# Reading a nanobody interface with a DnaA C-terminal domain protein

The target, a chromosomal replication initiator DnaA C-terminal domain-containing protein from Aquimarina: MEKIAGKEYSDLQQSIDKLIGKFGMQKAINIIRQLSGTIKVRKNKTQRLKLITVFVISEAFKIFEVEHKEVNGKITKEYKEARMASYHLINQYTRLSYNEIGKYFDQGKFGAYYHIKNCKEILSIPQFNKPFVGRYETLEENLIQFIAQIN

The starting nanobody: QVQLVESGGGLVQAGGSLRLSCAASGRTGSIIEIGWFRQAPGKEREIVGAIFIESGSTYYADSVRGRVTISRDYAQNTVYLQMNSLKPEDTAVYYCAAEVARKRSGGSIPLYETYWGQGTQVTVSS

The two are predicted to dock like this:
């Protein structure tokens, strides 16, 4: 069984799970959206980037219906797709380096590069994977709304 | 500050197996990820797979379709690439690369650098 070993990612996942457990998925999302409107920009630039990143990852897991990272020692398709979409959107909507994004998935620059490249390829010929592209576009729409709320 | 030496390349018949080694030396404690790459003649260098050092997590490019395994010997600072069911299209120079993260005084963002080995030739005959 492969651990999600990045400490920041593990802490993030537990926090999101606690919110979901206490309030349900929709309310947890709404709480994250409302908190973004109260964050002070001067001291919290790093926190703002973390909020965007947390939102992308949690929303991706919801939209791609990720229930498990692994089944029988194999990473699930849902997790792979959510991770790939998350890498690409975090890269597009933040200035985080590949190394910084990779930490959220227990990977470095080489992993981030690989997943972003794959996402770009799928998006360049969307007719070949319409289900992924549809979920990606929904995720991006929700992200744009989230970013507008925290600006 | 980090040196990488690949070994284990050579000539192998299609369907065969080969294990490449990447021995790291120098300031290896700051290595956060080791990747394997390959470059065939006339083509761009492409990733084969990588291992994140802290957790041991690995990932592999689709082009190698479950034919490779990356493993690590913590005691010897060596990462291995096991390649099975080799095909002529696997013929390439194989490189290992290390991503290094170092803290700077007064900085919250580490310095990141990539170090490359010299490469080892793998030739798969049909």
């Amino acid at each position: 069984m492969e651990k999600i070993a990045g400490k920041e990612y593990s802490d993030l996942q537990q926090s999101i799970d606690k919110l979901i457990g206490k309030f349900g998925m929709q309310k947890a999302i709404n709480i994250i959206r409302q908190l973004s409107g109260t964050i002070k920009v001067r001291k919290n630039k790093t926190q703002r980037l973390k909020l965007i990143t947390v939102f992308v990852i949690s929303e991706a897991f919801k939209i791609f219906e990720v229930e498990h990272k692994e089944v029988n020692g194999k990473i699930t398709k849902e997790y792979k797709e959510a991770r790939m979409a998350s890498y690409h959107l975090i890269n597009q909507y933040t200035r985080l380096s590949y190394n910084e994004i990779g930490k959220y998935f227990d990977q470095g620059k080489f992993g981030a590069y690989y997943h972003i490249k794959n996402c770009k390829e799928i998006l360049s010929i969307p007719q070949f994977n319409k289900p992924f592209v549809g979920r990606y576009e929904t995720l991006e729409e929700n992200l744009i709304q989230f970013i507008a709320q925290i600006n | 500050q980090v040196q990488l030496v690949e070994s284990g390349g050579g000539l192998v018949q299609a369907g065969g197996s080969l294990r490449l080694s990447c021995a790291a030396s120098g300031r290896t404690g700051s290595i956060i990820e080791i990747g394997w790459f390959r470059q065939a003649p006339g083509k761009e260098r492409e990733i084969v797979g990588a291992i994140f050092i802290e957790s041991g997590s690995t990932y592999y490019a689709d082009s190698v379709r479950g034919r490779v395994t990356i493993s690590r010997d913590y005691a010897q600072n060596t990462v291995y690439l096991q390649m099975n069911s080799l095909k002529p299209e696997d013929t390439a120079v194989y490189y290992c690369a290390a991503e290094v993260a170092r803290k700077r005084s007064g900085g919250s963002i580490p310095l990141y650098e990539t170090y490359w080995g010299q490469g080892t030739q793998v030739t798969v005959s049909s």

Every verdict on binding here comes from assessing computed structures, so neither poses nor outcomes are measured. Numbering runs sequentially along each chain, without an antibody scheme.

The site centres on the target's D106–G108 loop and the helix that follows, carrying K109, F110, G111 and Y114. Binder E33 hydrogen-bonds to the backbone where loop meets helix, while binder F37, I47, A50 and A97 gather around target F110. The binder's CDR2 lies along the loop, and its CDR3 reaches target N99, E100 and K103. Each swap is made in the working design, the best nanobody so far, and judged against it.

## Where the target loop meets the helix

The first design, S55→F in CDR2, ranks lower than the start. Serine hydrogen-bonds to target D106, whereas phenylalanine only grazes it, and the bond from binder Y112 to target K103 also disappears. A greasy ring is probably a poor neighbour for a carboxylate.

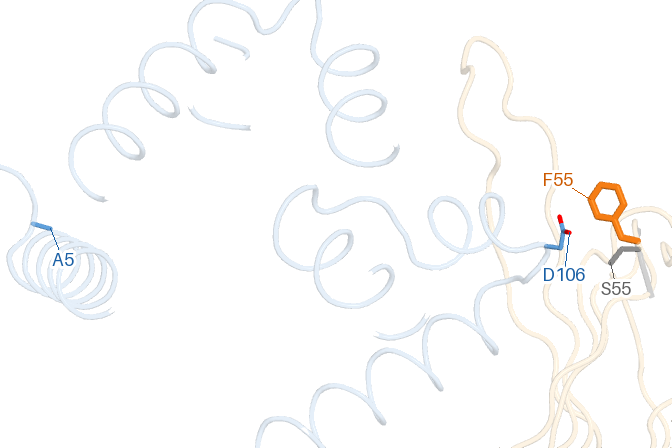
S55→F near target A5 and D106, with the old side chain gray, the new one orange and target residues blue. Here and below, any dashes link polar atoms that lie close in one sampled model; the text counts only contacts that most of the models share.

For E33→L in CDR1, the predicted effect is strongly negative. Glutamate hydrogen-bonds to the backbone of target G108, K109 and F110; with leucine, the nanobody cannot be placed reliably. The start of a helix typically exposes backbone NH groups that welcome a carboxylate, and leucine has no oxygen to offer them.

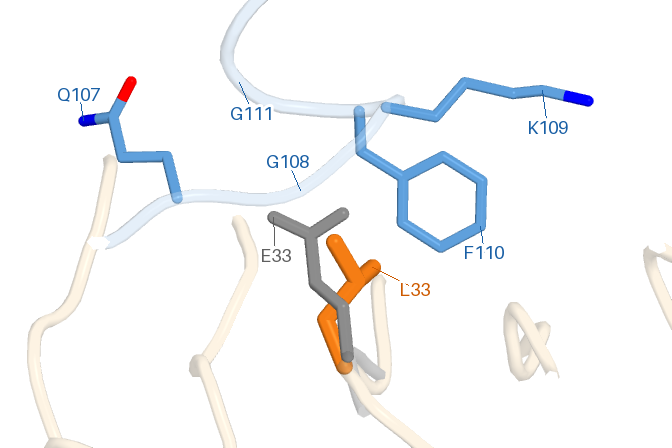
E33→L overlaid on the earlier pose, beside target Q107 through G111.

With G35→K, also in CDR1, predicted affinity decreases sharply. Glycine sits just within reach of target F110, and the lysine design has no dependable pose. The absence of a side chain may be what leaves room for the target's ring.

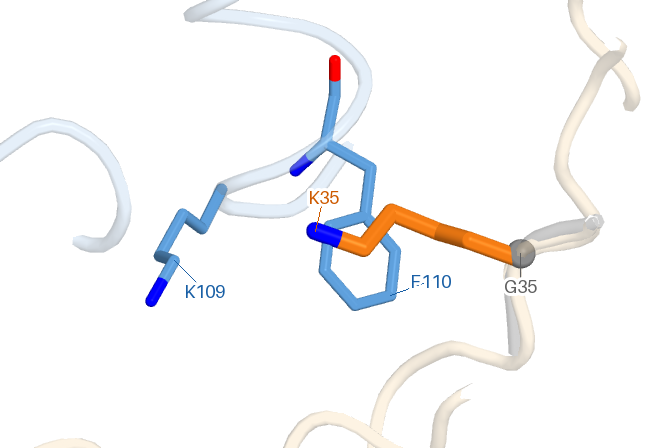
G35→K overlaid on the earlier pose, with target K109 and F110.

E33→D is predicted to weaken binding. Aspartate keeps the charge, yet the binding geometry becomes uncertain. Being one carbon shorter, it may fail to reach the backbone of target G108–F110.

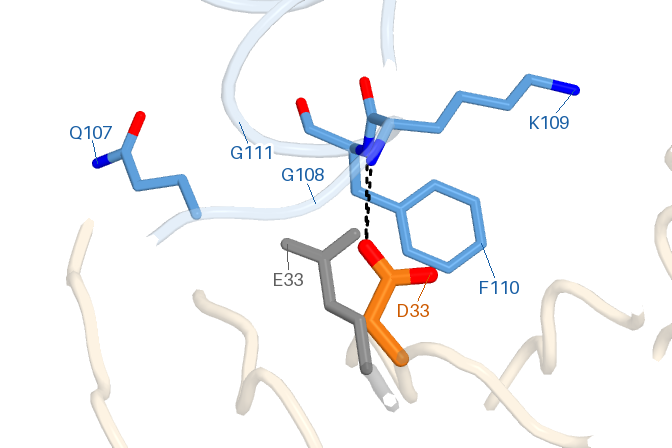
E33→D beside target Q107 through G111.

The E33→Y design ranks far lower, and its placement on the target is unresolved. Tyrosine can hydrogen-bond, but a neutral hydroxyl on a bulky ring seems a poor substitute for a carboxylate against the target backbone.

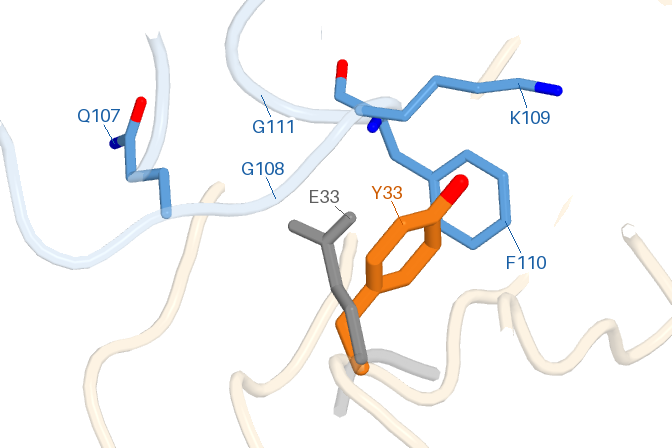
E33→Y superimposed on the earlier pose, with target Q107 through G111.

F52→V in CDR2 ranks higher and gives the new working design. Phenylalanine lies across target D106, Q107 and G108, while valine rests only against Q107. The contacts do not explain the gain, but they show that touching more of the target need not help.

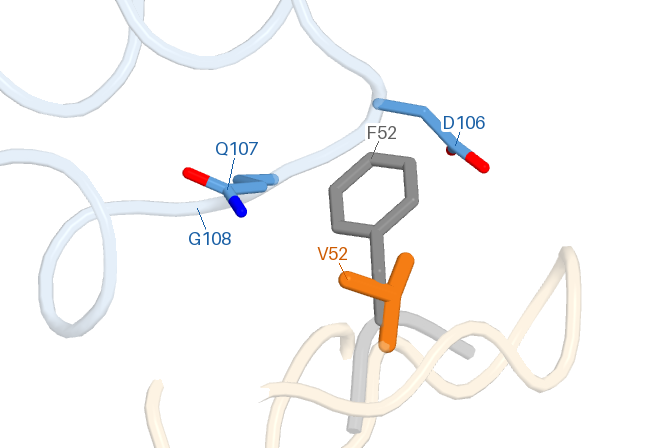
F52→V against target D106, Q107 and G108.

E33→K is predicted to weaken binding greatly. No trustworthy pose emerges to replace glutamate's backbone bonds. Lysine's positive amine cannot accept hydrogen bonds from NH groups, and together the swaps here suggest a need for both negative charge and reach.

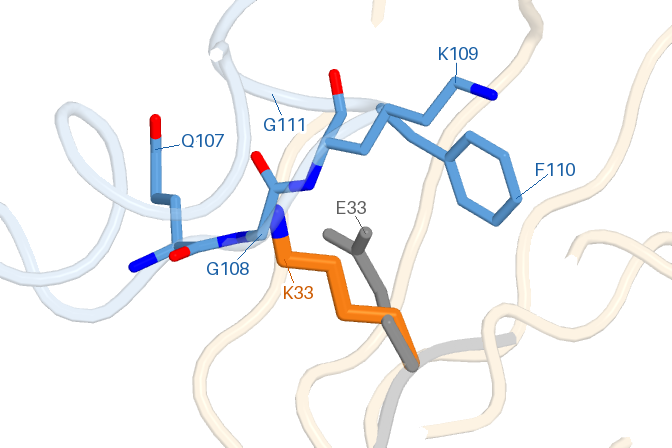
E33→K overlaid on the earlier pose, near target Q107 through G111.

## Around target F110 and N99

I32→T in CDR1 leaves predicted affinity about the same, so isoleucine stays. It only brushes target N99, and threonine finds no lasting partner, so there appears to be little to lose.

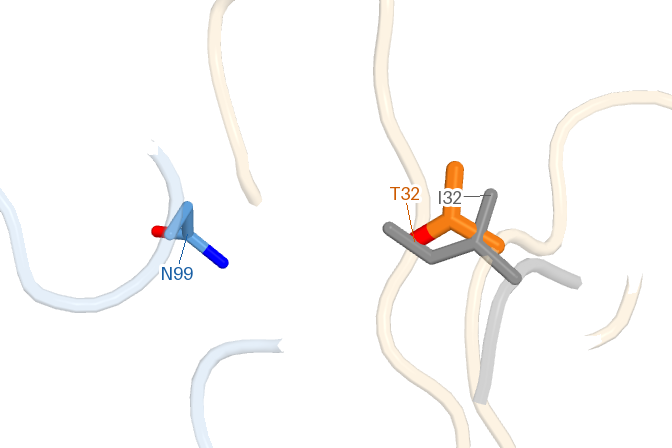
I32→T near target N99.

The predicted effect of Y59→K in CDR2 is roughly neutral, and the swap is not kept. Tyrosine lies against target Q107, F110 and G111 and bonds to the G111 backbone. Lysine still touches G111 but brings its positive charge near target R83. Elsewhere, binder E99 gains a salt bridge to target K109 and binder E33 a bond to the G111 backbone, while binder D62 loses its backbone bond to target Y114. Such gains and losses may cancel.

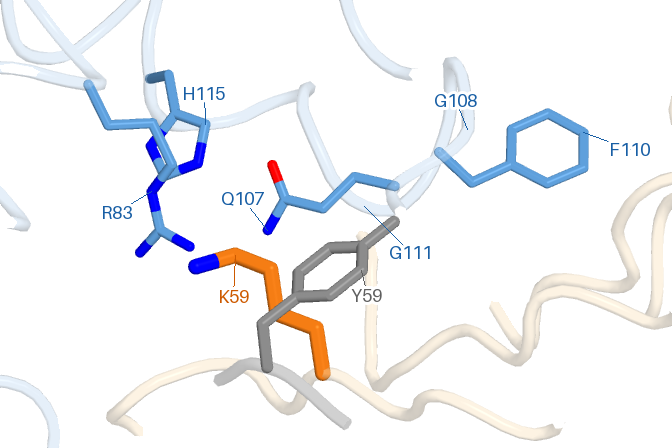
Y59→K among target R83, Q107, F110, G111 and H115.

G35→R ranks far lower. Glycine's light contact with target F110 gives way to a complex that cannot be modelled with confidence. As with lysine, crowding or charge beside the ring could be responsible, and these swaps cannot separate the two.

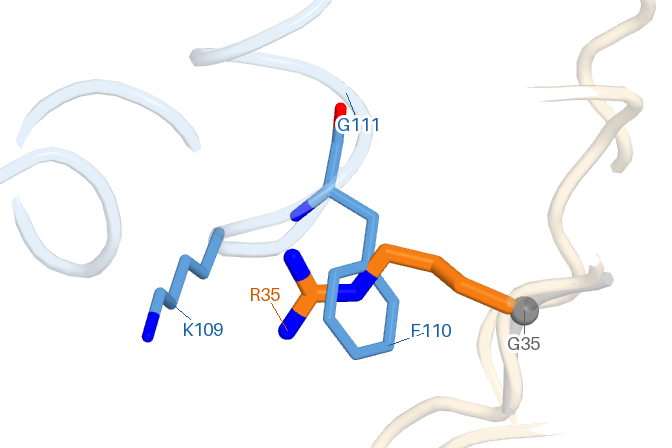
G35→R superimposed on the earlier pose, with target K109, F110 and G111.

Predicted affinity increases with E99→D in CDR3, which joins V52 in the working design. Both acids hydrogen-bond to target N99 and sit against target K109 and F110. The shorter one may pay less to be held still, although the unchanged contacts offer no explanation.

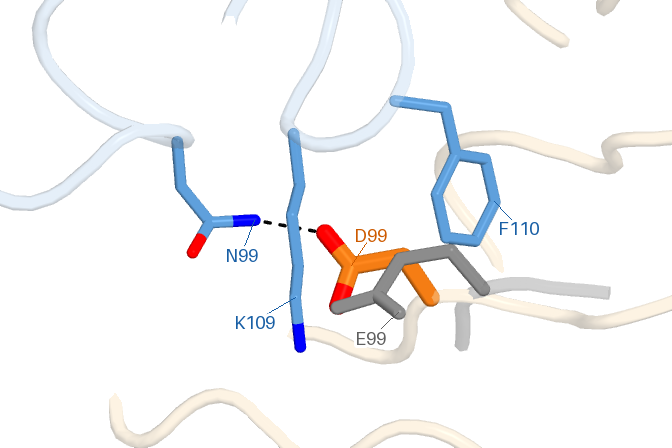
E99→D beside target N99, K109 and F110.

A50→D in CDR2 has a negative predicted effect. Alanine nestles against target F110, whereas aspartate only skims F110 and G111. Binder E33 loses its bond to the target G108 backbone, and binder Y59 trades target Q107 and F110 for Y114. A charge probably disturbs the nonpolar lining around F110.

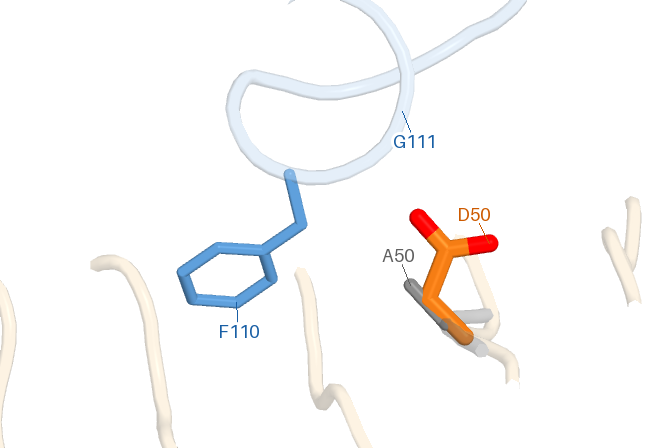
A50→D next to target F110 and G111.

## The D106 loop and its flanking helices

V52→Y ranks about level with the working design, which keeps valine. Tyrosine extends the contact from target Q107 to D106 and G108, and binder Y59 gains a bond to the target F110 backbone. Since this ring is tolerated, size alone cannot explain valine's advantage over phenylalanine.

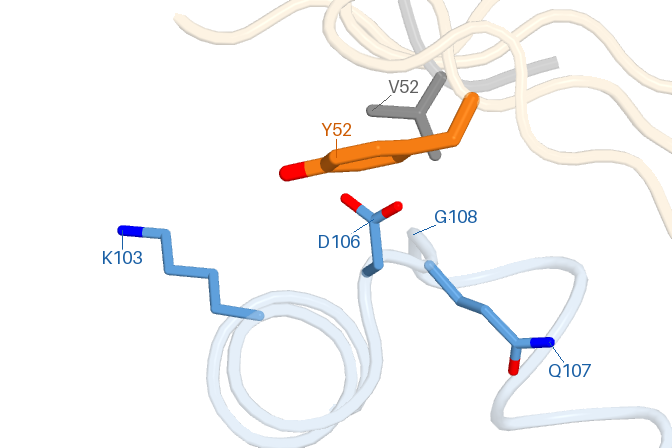
V52→Y with target K103, D106, Q107 and G108.

With S55→V, predicted affinity decreases. Valine makes no persistent contact, and target D106 loses its hydrogen bonds from both binder S55 and S57. As with phenylalanine, a nonpolar group seems ill suited to this polar edge.

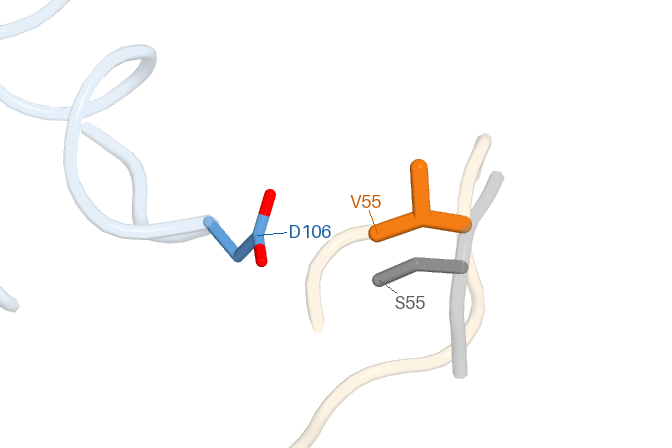
S55→V near target D106.

Y59→E is predicted to strengthen binding and is carried forward with V52 and D99. Glutamate gives up tyrosine's contacts with target F110 and G111. In their place it forms a salt bridge with target R83, hydrogen-bonds to Q107 and H115, and leans on Y114. Binder E33 picks up the target G111 backbone, and binder S57 shifts its bond to the backbone of target D106. An acid plausibly complements this basic, polar patch better than tyrosine or lysine does.

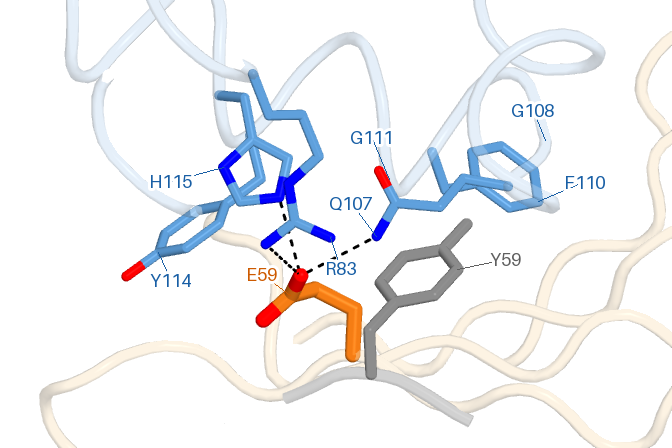
Y59→E among target R83, Q107, F110, G111, Y114 and H115.

The I32→Y design ranks lower. Where isoleucine hardly meets target N99, tyrosine presses against target K103 and G108, and binder Y112 loses its hydrogen bond to target E100. The added bulk may unsettle the neighbouring CDR3 contact.

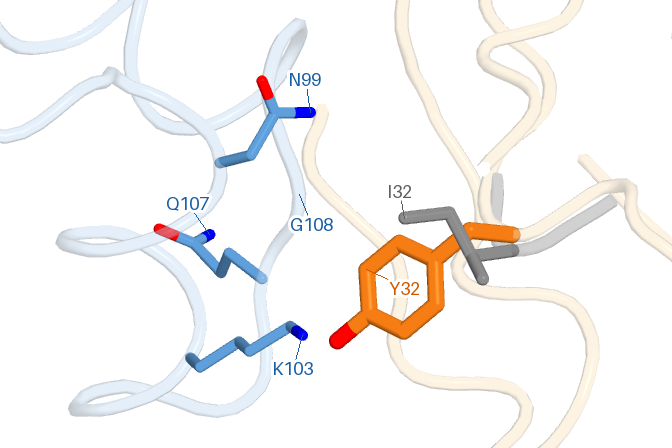
I32→Y with target N99, K103, Q107 and G108.

S55→N makes little difference to predicted affinity, and serine remains. Asparagine has only a glancing contact with target D106, and bonds from binder E33 and S57 to the target backbone at G108 and D106 are lost. That these losses are tolerated suggests polarity at position 55 matters more than serine's particular bond.

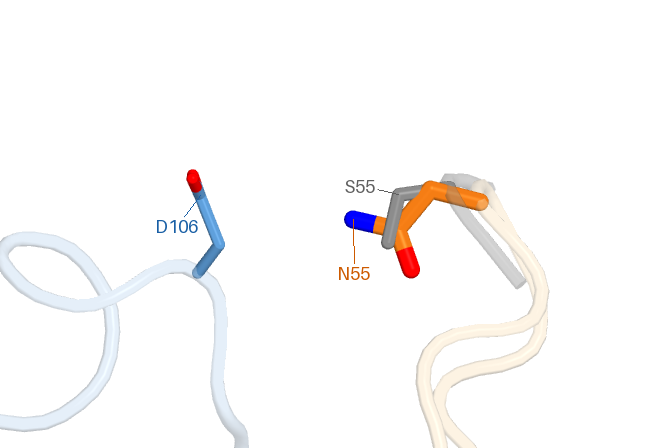
S55→N beside target D106.

## The whole interface

The best design carries F52→V + Y59→E + E99→D. It ranks far higher than the start, and its interface is predicted with confidence.

Its sequence: QVQLVESGGGLVQAGGSLRLSCAASGRTGSIIEIGWFRQAPGKEREIVGAIVIESGSTEYADSVRGRVTISRDYAQNTVYLQMNSLKPEDTAVYYCAADVARKRSGGSIPLYETYWGQGTQVTVSS

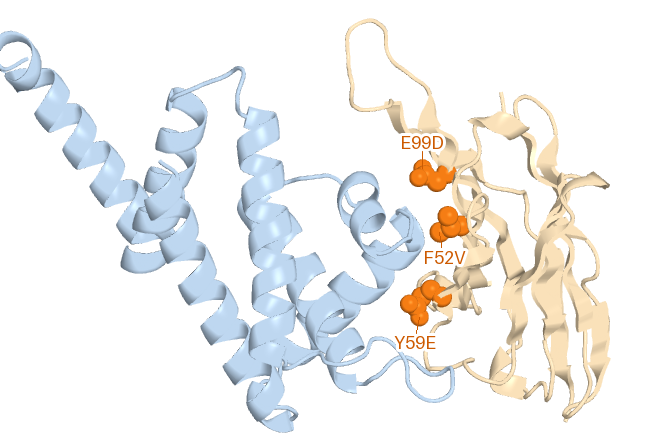
The final complex, with the target pale blue, the binder pale orange and the side chains changed by F52→V + Y59→E + E99→D as orange spheres.

The predictions favor a binder that holds the backbone of target G108–G111 with glutamate at position 33 and gives target F110 a nonpolar seat. Binder G35 and A50 outrank their tested replacements there; F37, I47 and A97 also line the seat but are untested. On either side, the predictions favor glutamate at binder position 59, facing target R83 and H115, and aspartate at 99, facing target N99. Along the target loop, valine or tyrosine suits binder position 52, and a small polar residue, serine or asparagine, suits 55.

In the binder, the predictions argue against replacing E33, even with aspartate, and against long basic side chains at 35, aspartate at 50, hydrophobic groups at 55 and tyrosine at 32.